User: The target is General stress protein 26.

Target sequence: MMSTDLKSKITAMFSDHHIGTLATIRRDRPYSRFMLFFHEELTLFCATNEHTHKIEDIKTNPHVHILLGMEGGSWSSPYVEIEAEASFENNNDYKQKFWNEKLSEWIKSPDDPNYLLLKLTPTTIRYFEKAGAAAEVWEG

Starting minibinder: SEEDFAALNRYLATNSVAEIFALLVAVVEGDESKAGSPENKRMYRILRGDPAAKKEFLDRVLDV

Advisor: All structures and binding outcomes here are computed predictions, and none has been measured.

User: What do the binder mutations Phe21Lys and Leu47Phe do?

Advisor: Phe21, in helix 2, rests against target Ile19, Phe34 and Glu71, while Leu47, in helix 3, has no stable target contact. The variant is computed to be favorable, and both mutations carry forward. Lys21 still lies against target Ile19 and Phe34 and adds a hydrogen bond to the Gly69 backbone. Its hydrocarbon stem and polar tip probably suit this mixed surface, though an indirect contribution from Phe47 cannot be excluded.

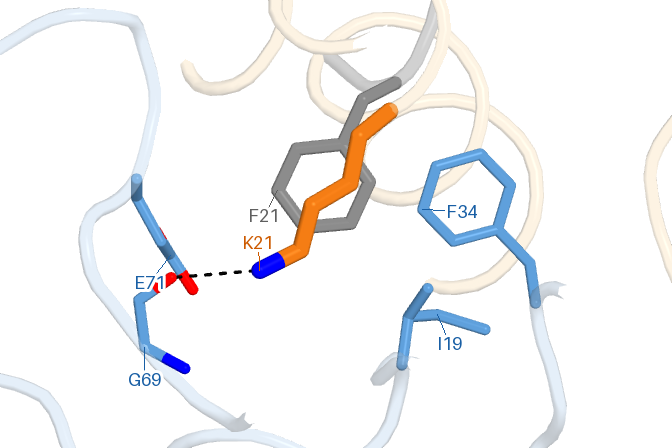
Phe21Lys, with the old side chain gray, the new one orange, and target Ile19, Phe34, Gly69 and Glu71 blue. Only one of the repeated predictions is pictured each time, with dashes for its possible hydrogen bonds; the text goes by what most predictions agree on, which may be fewer bonds.

User: Building on that, what about Glu29Tyr with Asp63Gln?

Advisor: Glu29, in helix 2, has no consistent partner here. Asp63, in the binder's tail, forms salt bridges with target Arg33 and Lys54 and a backbone hydrogen bond with Phe34. This pair is computed to be unfavorable. Gln63 keeps the backbone bond and hydrogen-bonds to target Lys54, but the salt bridges disappear. That loss may outweigh Tyr29's new packing and hydrogen bond with target His18.

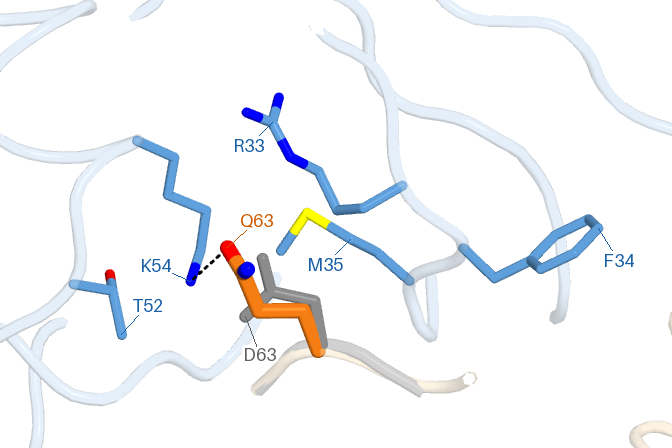
Asp63Gln beside target Arg33, Phe34 and Lys54.

User: How do Val17Ala and Val28Asp fare?

Advisor: Both valines are in helix 2, with Val17 touching target Phe34 and Val28 touching target Ile19. The change is computed to be favorable and joins the best design so far. Asp28 retains the Ile19 contact and forms a salt bridge with target Lys102, which plausibly more than repays the reduced packing of Ala17 and binder Val61 against target Phe34.

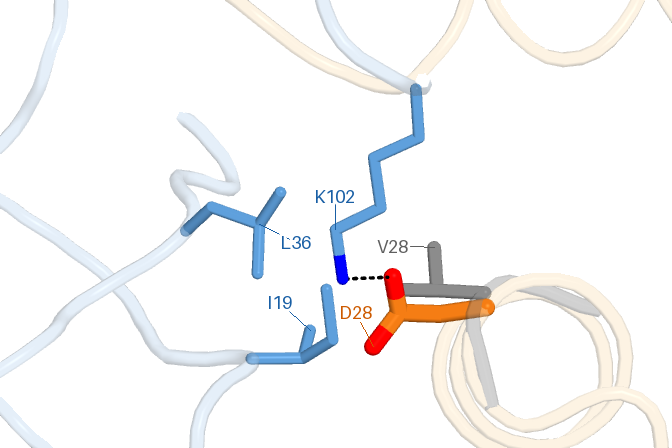
Val28Asp with target Ile19, Leu36 and Lys102.

User: What happens with Phe5Leu, Glu19Arg and Asp59Lys?

Advisor: Asp59, in helix 4, hydrogen-bonds to target Trp106, whereas Phe5 in helix 1 and Glu19 in helix 2 have no regular target partners. Together the mutations are computed to be favorable, so all three are kept. Lys59 packs against Trp106 in place of the hydrogen bond, while Leu5 and Arg19 stay unengaged. A long side chain may suit the indole ring, but the binder's altered charge or fold could also matter.

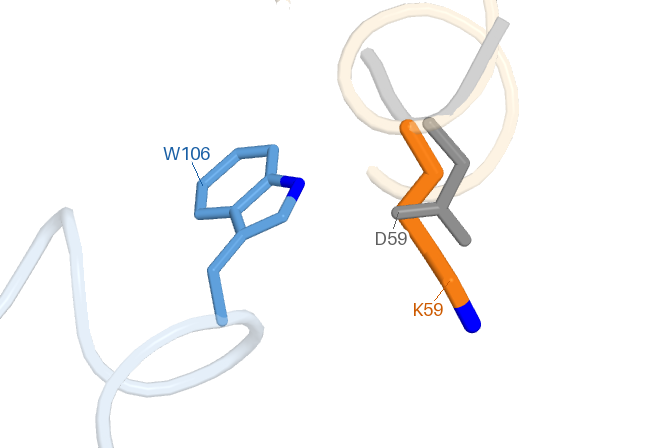
Asp59Lys next to target Trp106.

User: And Asp28Arg with Lys55Tyr?

Advisor: Asp28 pairs with target Lys102, and Lys55, in helix 4, pairs with target Glu105. Replacing both is computed to be strongly unfavorable. Arg28 only grazes target Ile19, Leu36 and Lys102, Tyr55 hardly reaches target Glu105, and binder Val64 loses its backbone hydrogen bonds. Removing the salt bridges while bringing a positive charge near a lysine is the likely cause.

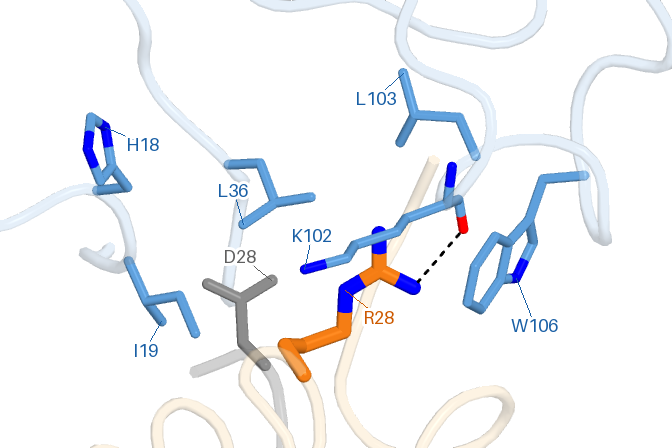
Asp28Arg near target Ile19, Leu36 and Lys102.

User: What do Glu29Gln and Val64Phe do?

Advisor: Glu29 now sits near the like-charged target Glu71. Val64, the binder's C-terminal residue, nestles among target Thr48, Leu103, Trp106 and Ile107, and its backbone hydrogen-bonds to Asn49 and Lys54. The result is computed to be strongly unfavorable. Gln29 removes the like-charge pairing, but Phe64 loses target Thr48, Asn49 and Ile107, suggesting that the ring is too bulky to sit as valine does.

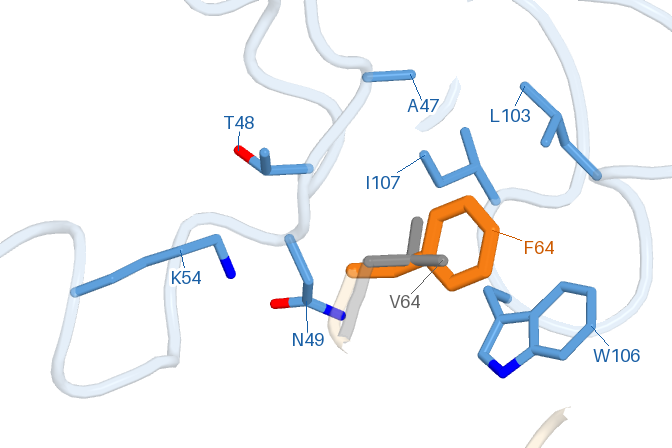
Val64Phe among target Thr48, Asn49, Leu103, Trp106 and Ile107.

User: How about Lys59Asp with Val64Ile?

Advisor: Lys59 lies against target Trp106, which also lines Val64's pocket. This variant is computed to be unfavorable. Asp59 regains its hydrogen bond to Trp106, but Ile64 keeps only target Trp106 and Ile107, and binder Lys55 loses its salt bridge. Even one extra carbon may unseat the terminus, although the charge reversal could share the blame.

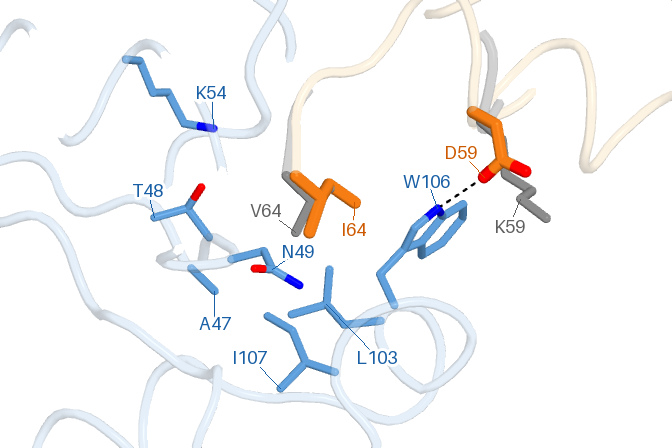
Val64Ile and Lys59Asp with target Asn49, Trp106 and Ile107.

User: What comes of Lys34Ala and Lys55His?

Advisor: Binder Lys34, in a loop, just brushes target Glu71, while Lys55 has its salt bridge to target Glu105. The combination is computed to be unfavorable. Ala34 makes no lasting contact and His55 scarcely meets Glu105, probably because histidine is too short and too weakly charged to replace lysine.

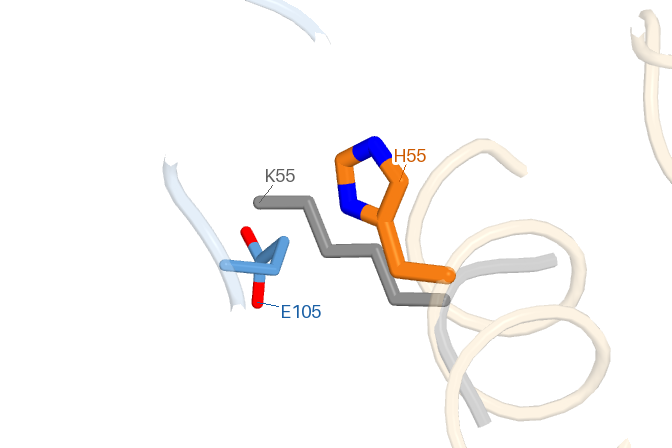
Lys55His beside target Glu105.

User: And Leu58Tyr together with Val64Ile?

Advisor: Leu58, in helix 4, leans on target Trp106, as does Val64 from its pocket. These mutations are computed to be strongly unfavorable. Tyr58 still touches Trp106, but Ile64 loses the backbone hydrogen bonds and the packing with target Thr48 and Ile107. Enlarging both residues may crowd the space around the tryptophan.

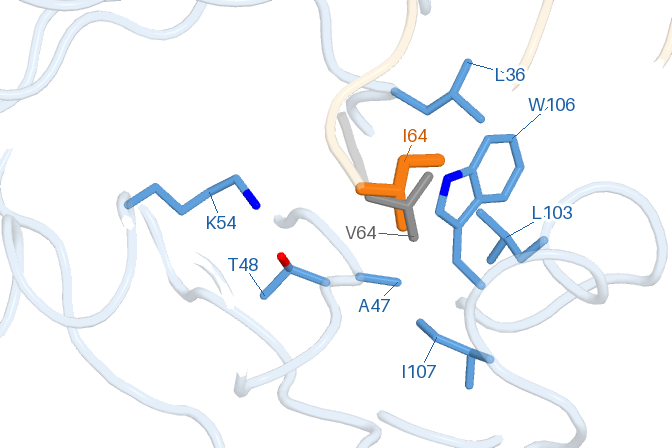
Val64Ile among target Thr48, Leu103, Trp106 and Ile107.

User: What about Val25Arg with Val64Phe?

Advisor: Val25, in helix 2, contacts target Ile19 and Glu71, and Val64 occupies the pocket by target Ile107. Against the best design so far, the pair is computed to be strongly unfavorable. Arg25 gains a salt bridge to target Glu71. Phe64 reaches target Leu36 but again gives up Thr48, Asn49 and Ile107, making a poorly seated terminus the likelier problem.

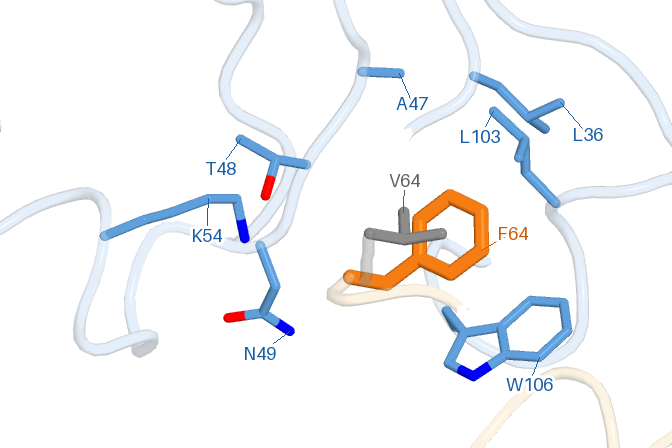
Val64Phe with target Leu36, Thr48, Asn49, Leu103 and Trp106.

User: How do Lys59Leu and Val64Asn turn out?

Advisor: Both original residues touch target Trp106, with Val64 also against the nonpolar Leu103 and Ile107 nearby. The outcome is computed to be strongly unfavorable. Leu59 maintains its contact, but Asn64 leaves the pocket and makes only a backbone hydrogen bond to target Arg33. A polar amide presumably fits badly in that hydrophobic hollow.

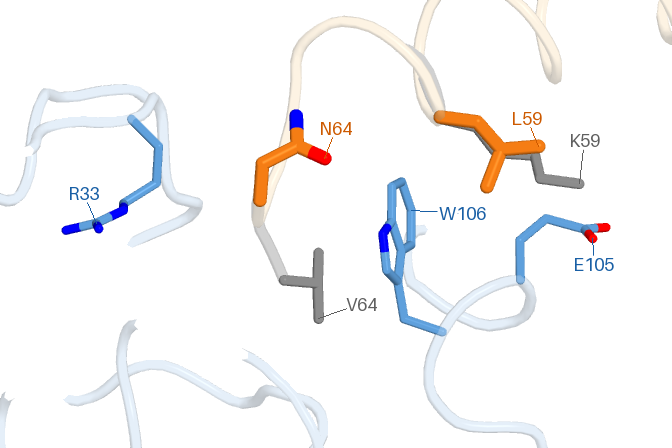
Val64Asn and Lys59Leu, with the old binder overlaid on the new pose, near target Arg33, Glu105 and Trp106.

User: What if Val25Arg is paired with Asp63Glu?

Advisor: Val25 meets target Ile19 and Glu71, and Asp63 bridges target Arg33 and Lys54. This variant is computed to be roughly neutral and is not carried forward. Glu63 preserves the salt bridges and backbone bond, suggesting that charge matters more than length there. Arg25 trades target Ile19 for a salt bridge with Glu71 and a hydrogen bond to the Asp16 backbone, with no evident net benefit.

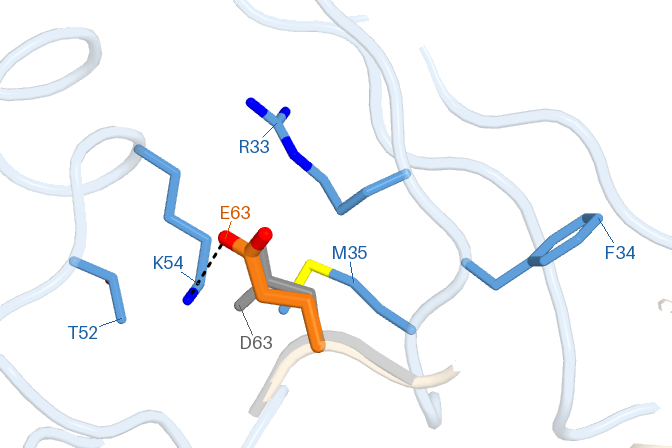
Asp63Glu beside target Arg33, Phe34 and Lys54.

User: What do Val61Gly and Asp63Leu do?

Advisor: Val61, in helix 4, lightly touches target Phe34, while Asp63 bonds to that residue's backbone and to target Arg33 and Lys54. Mutating both is computed to be strongly unfavorable. The binder cannot be placed reliably, so its new contacts are unknown. Leucine cannot form salt bridges and glycine tends to loosen helices, and either could contribute.

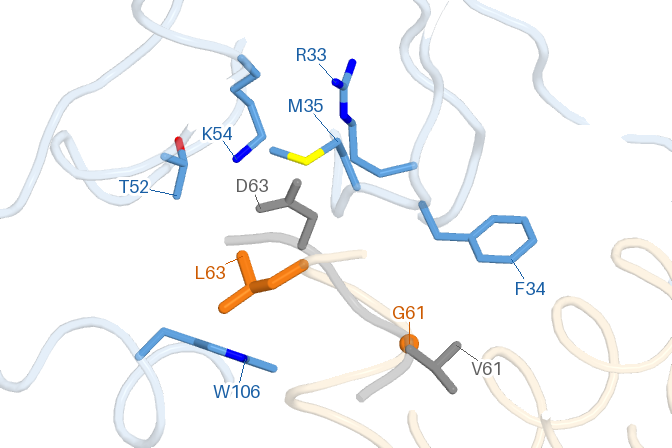
Asp63Leu and Val61Gly with target Arg33, Phe34 and Lys54.

User: And Val25Phe with Asp28Leu?

Advisor: Both positions touch target Ile19, with Val25 also against target Glu71 and Asp28 paired with target Lys102. The swap is computed to be strongly unfavorable. Phe25 keeps valine's partners, while Leu28 contacts target Ile19 and Leu36 and makes a backbone hydrogen bond to Lys102. The added hydrophobic packing apparently cannot replace the salt bridge, though the bulk of Phe25 may also hurt.

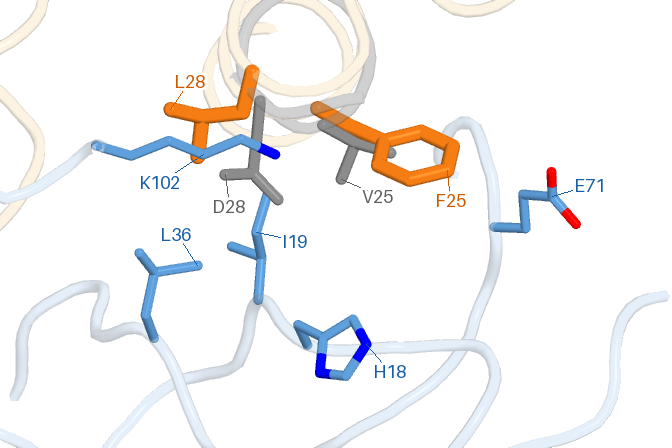
Asp28Leu and Val25Phe near target Ile19, Leu36, Glu71 and Lys102.

User: How about Leu5Ile, Ser16Asp and Lys55Arg?

Advisor: Leu5 and the loop residue Ser16 have no persistent target contacts, whereas Lys55 forms a salt bridge with target Glu105. The effect is computed to be about neutral, leaving the best design so far unchanged. Ile5 and Asp16 of the binder remain unengaged, and Arg55 rests against Glu105 without the bridge. A long, positive side chain may be enough there.

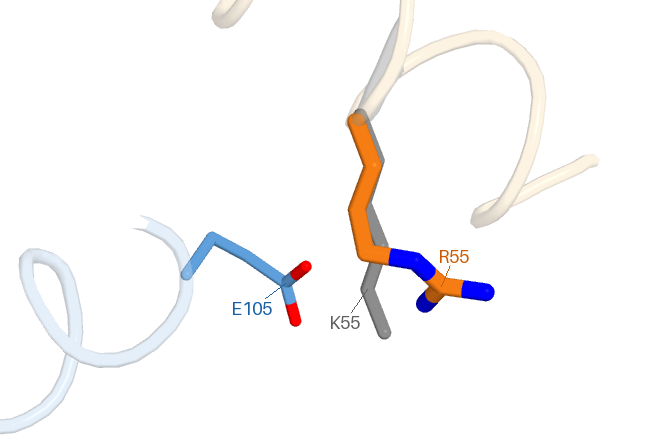
Lys55Arg next to target Glu105.

User: What happens with Leu24Phe and Leu58Val?

Advisor: Leu24, in helix 2, covers target Ile19 and Phe34, and Leu58 sits against target Trp106. This pair is computed to be strongly unfavorable. Phe24 shifts from target Phe34 to Leu36, Val58 still reaches target Trp106, and binder Val25 and Asp28 come away from target Ile19. The larger ring may displace helix 2 despite some new packing elsewhere, but its effect cannot be separated from that of Val58.

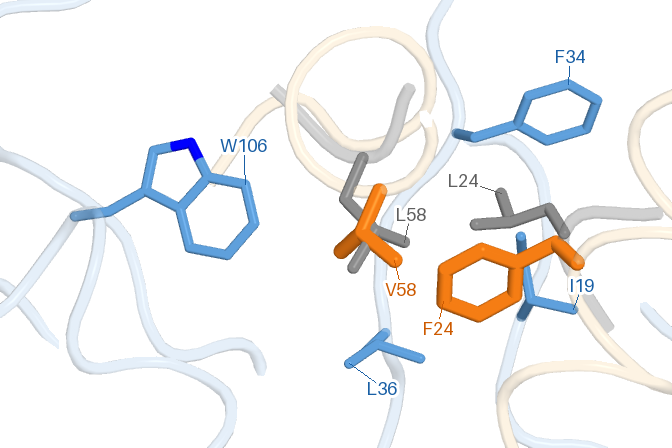
Leu24Phe and Leu58Val with target Ile19, Phe34, Leu36 and Trp106.

User: What about Ile20Leu, Lys55Gln and Leu62Phe?

Advisor: Ile20, in helix 2, skims target Phe34, Lys55 pairs with target Glu105, and Leu62, in the tail, contacts target Met35 and Trp106. The variant is computed to be strongly unfavorable. No dependable bound arrangement emerges, so contacts cannot explain the result. Lost charge at position 55 and added bulk at 62 are possible causes.

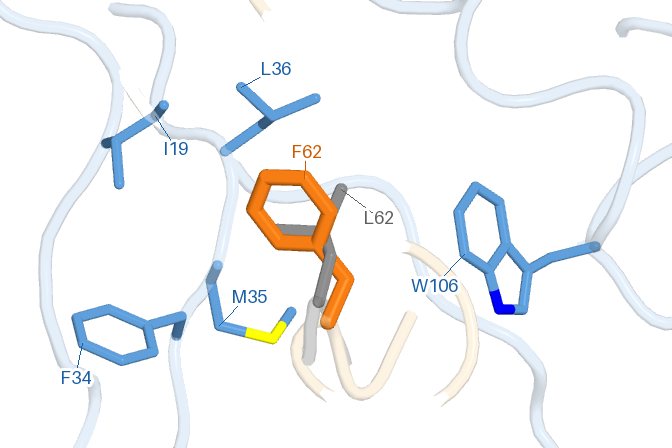
Leu62Phe near target Phe34, Met35 and Trp106.

User: Which design is best overall, and what does this target want from a binder?

Advisor: The best design carries Phe5Leu, Val17Ala, Glu19Arg, Phe21Lys, Val28Asp, Leu47Phe and Asp59Lys. It is computed to be far more favorable than the start, with a confidently predicted interface.

Its sequence is: SEEDLAALNRYLATNSAARIKALLVAVDEGDESKAGSPENKRMYRIFRGDPAAKKEFLKRVLDV

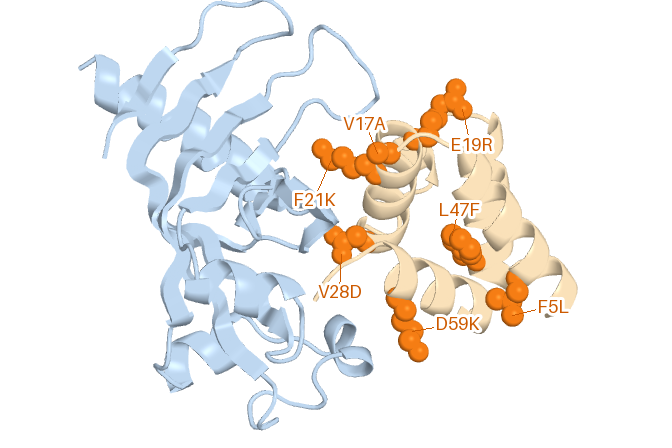
The whole final complex, with the target pale blue, the binder pale orange, and side chains that differ from the start as orange spheres.

The predictions favor compact hydrophobic packing bordered by complementary charges, although the mutations come in groups and individual preferences are therefore inferred. On binder helix 2, that means leucine at 24 over target Ile19 and Phe34, lysine at 21 to cross the same patch and reach the target Gly69 backbone, and aspartate at 28 facing target Lys102. On helix 4, they favor a long, positive residue at 55 beside target Glu105, with binder Leu58, Lys59 and the tail's Leu62 gathered around target Trp106.

The binder's tail does best with an acid at 63, either aspartate or glutamate, for target Arg33 and Lys54. Valine is preferred at 64, where it fits among target Thr48, Leu103, Trp106 and Ile107 while its backbone bonds to Asn49. Every variant with isoleucine, phenylalanine or asparagine there is computed to be unfavorable. The predictions also argue against removing the charges at binder positions 28, 55 and 63, and against putting aromatic rings in place of the aliphatic side chains at 24, 25, 58 and 62.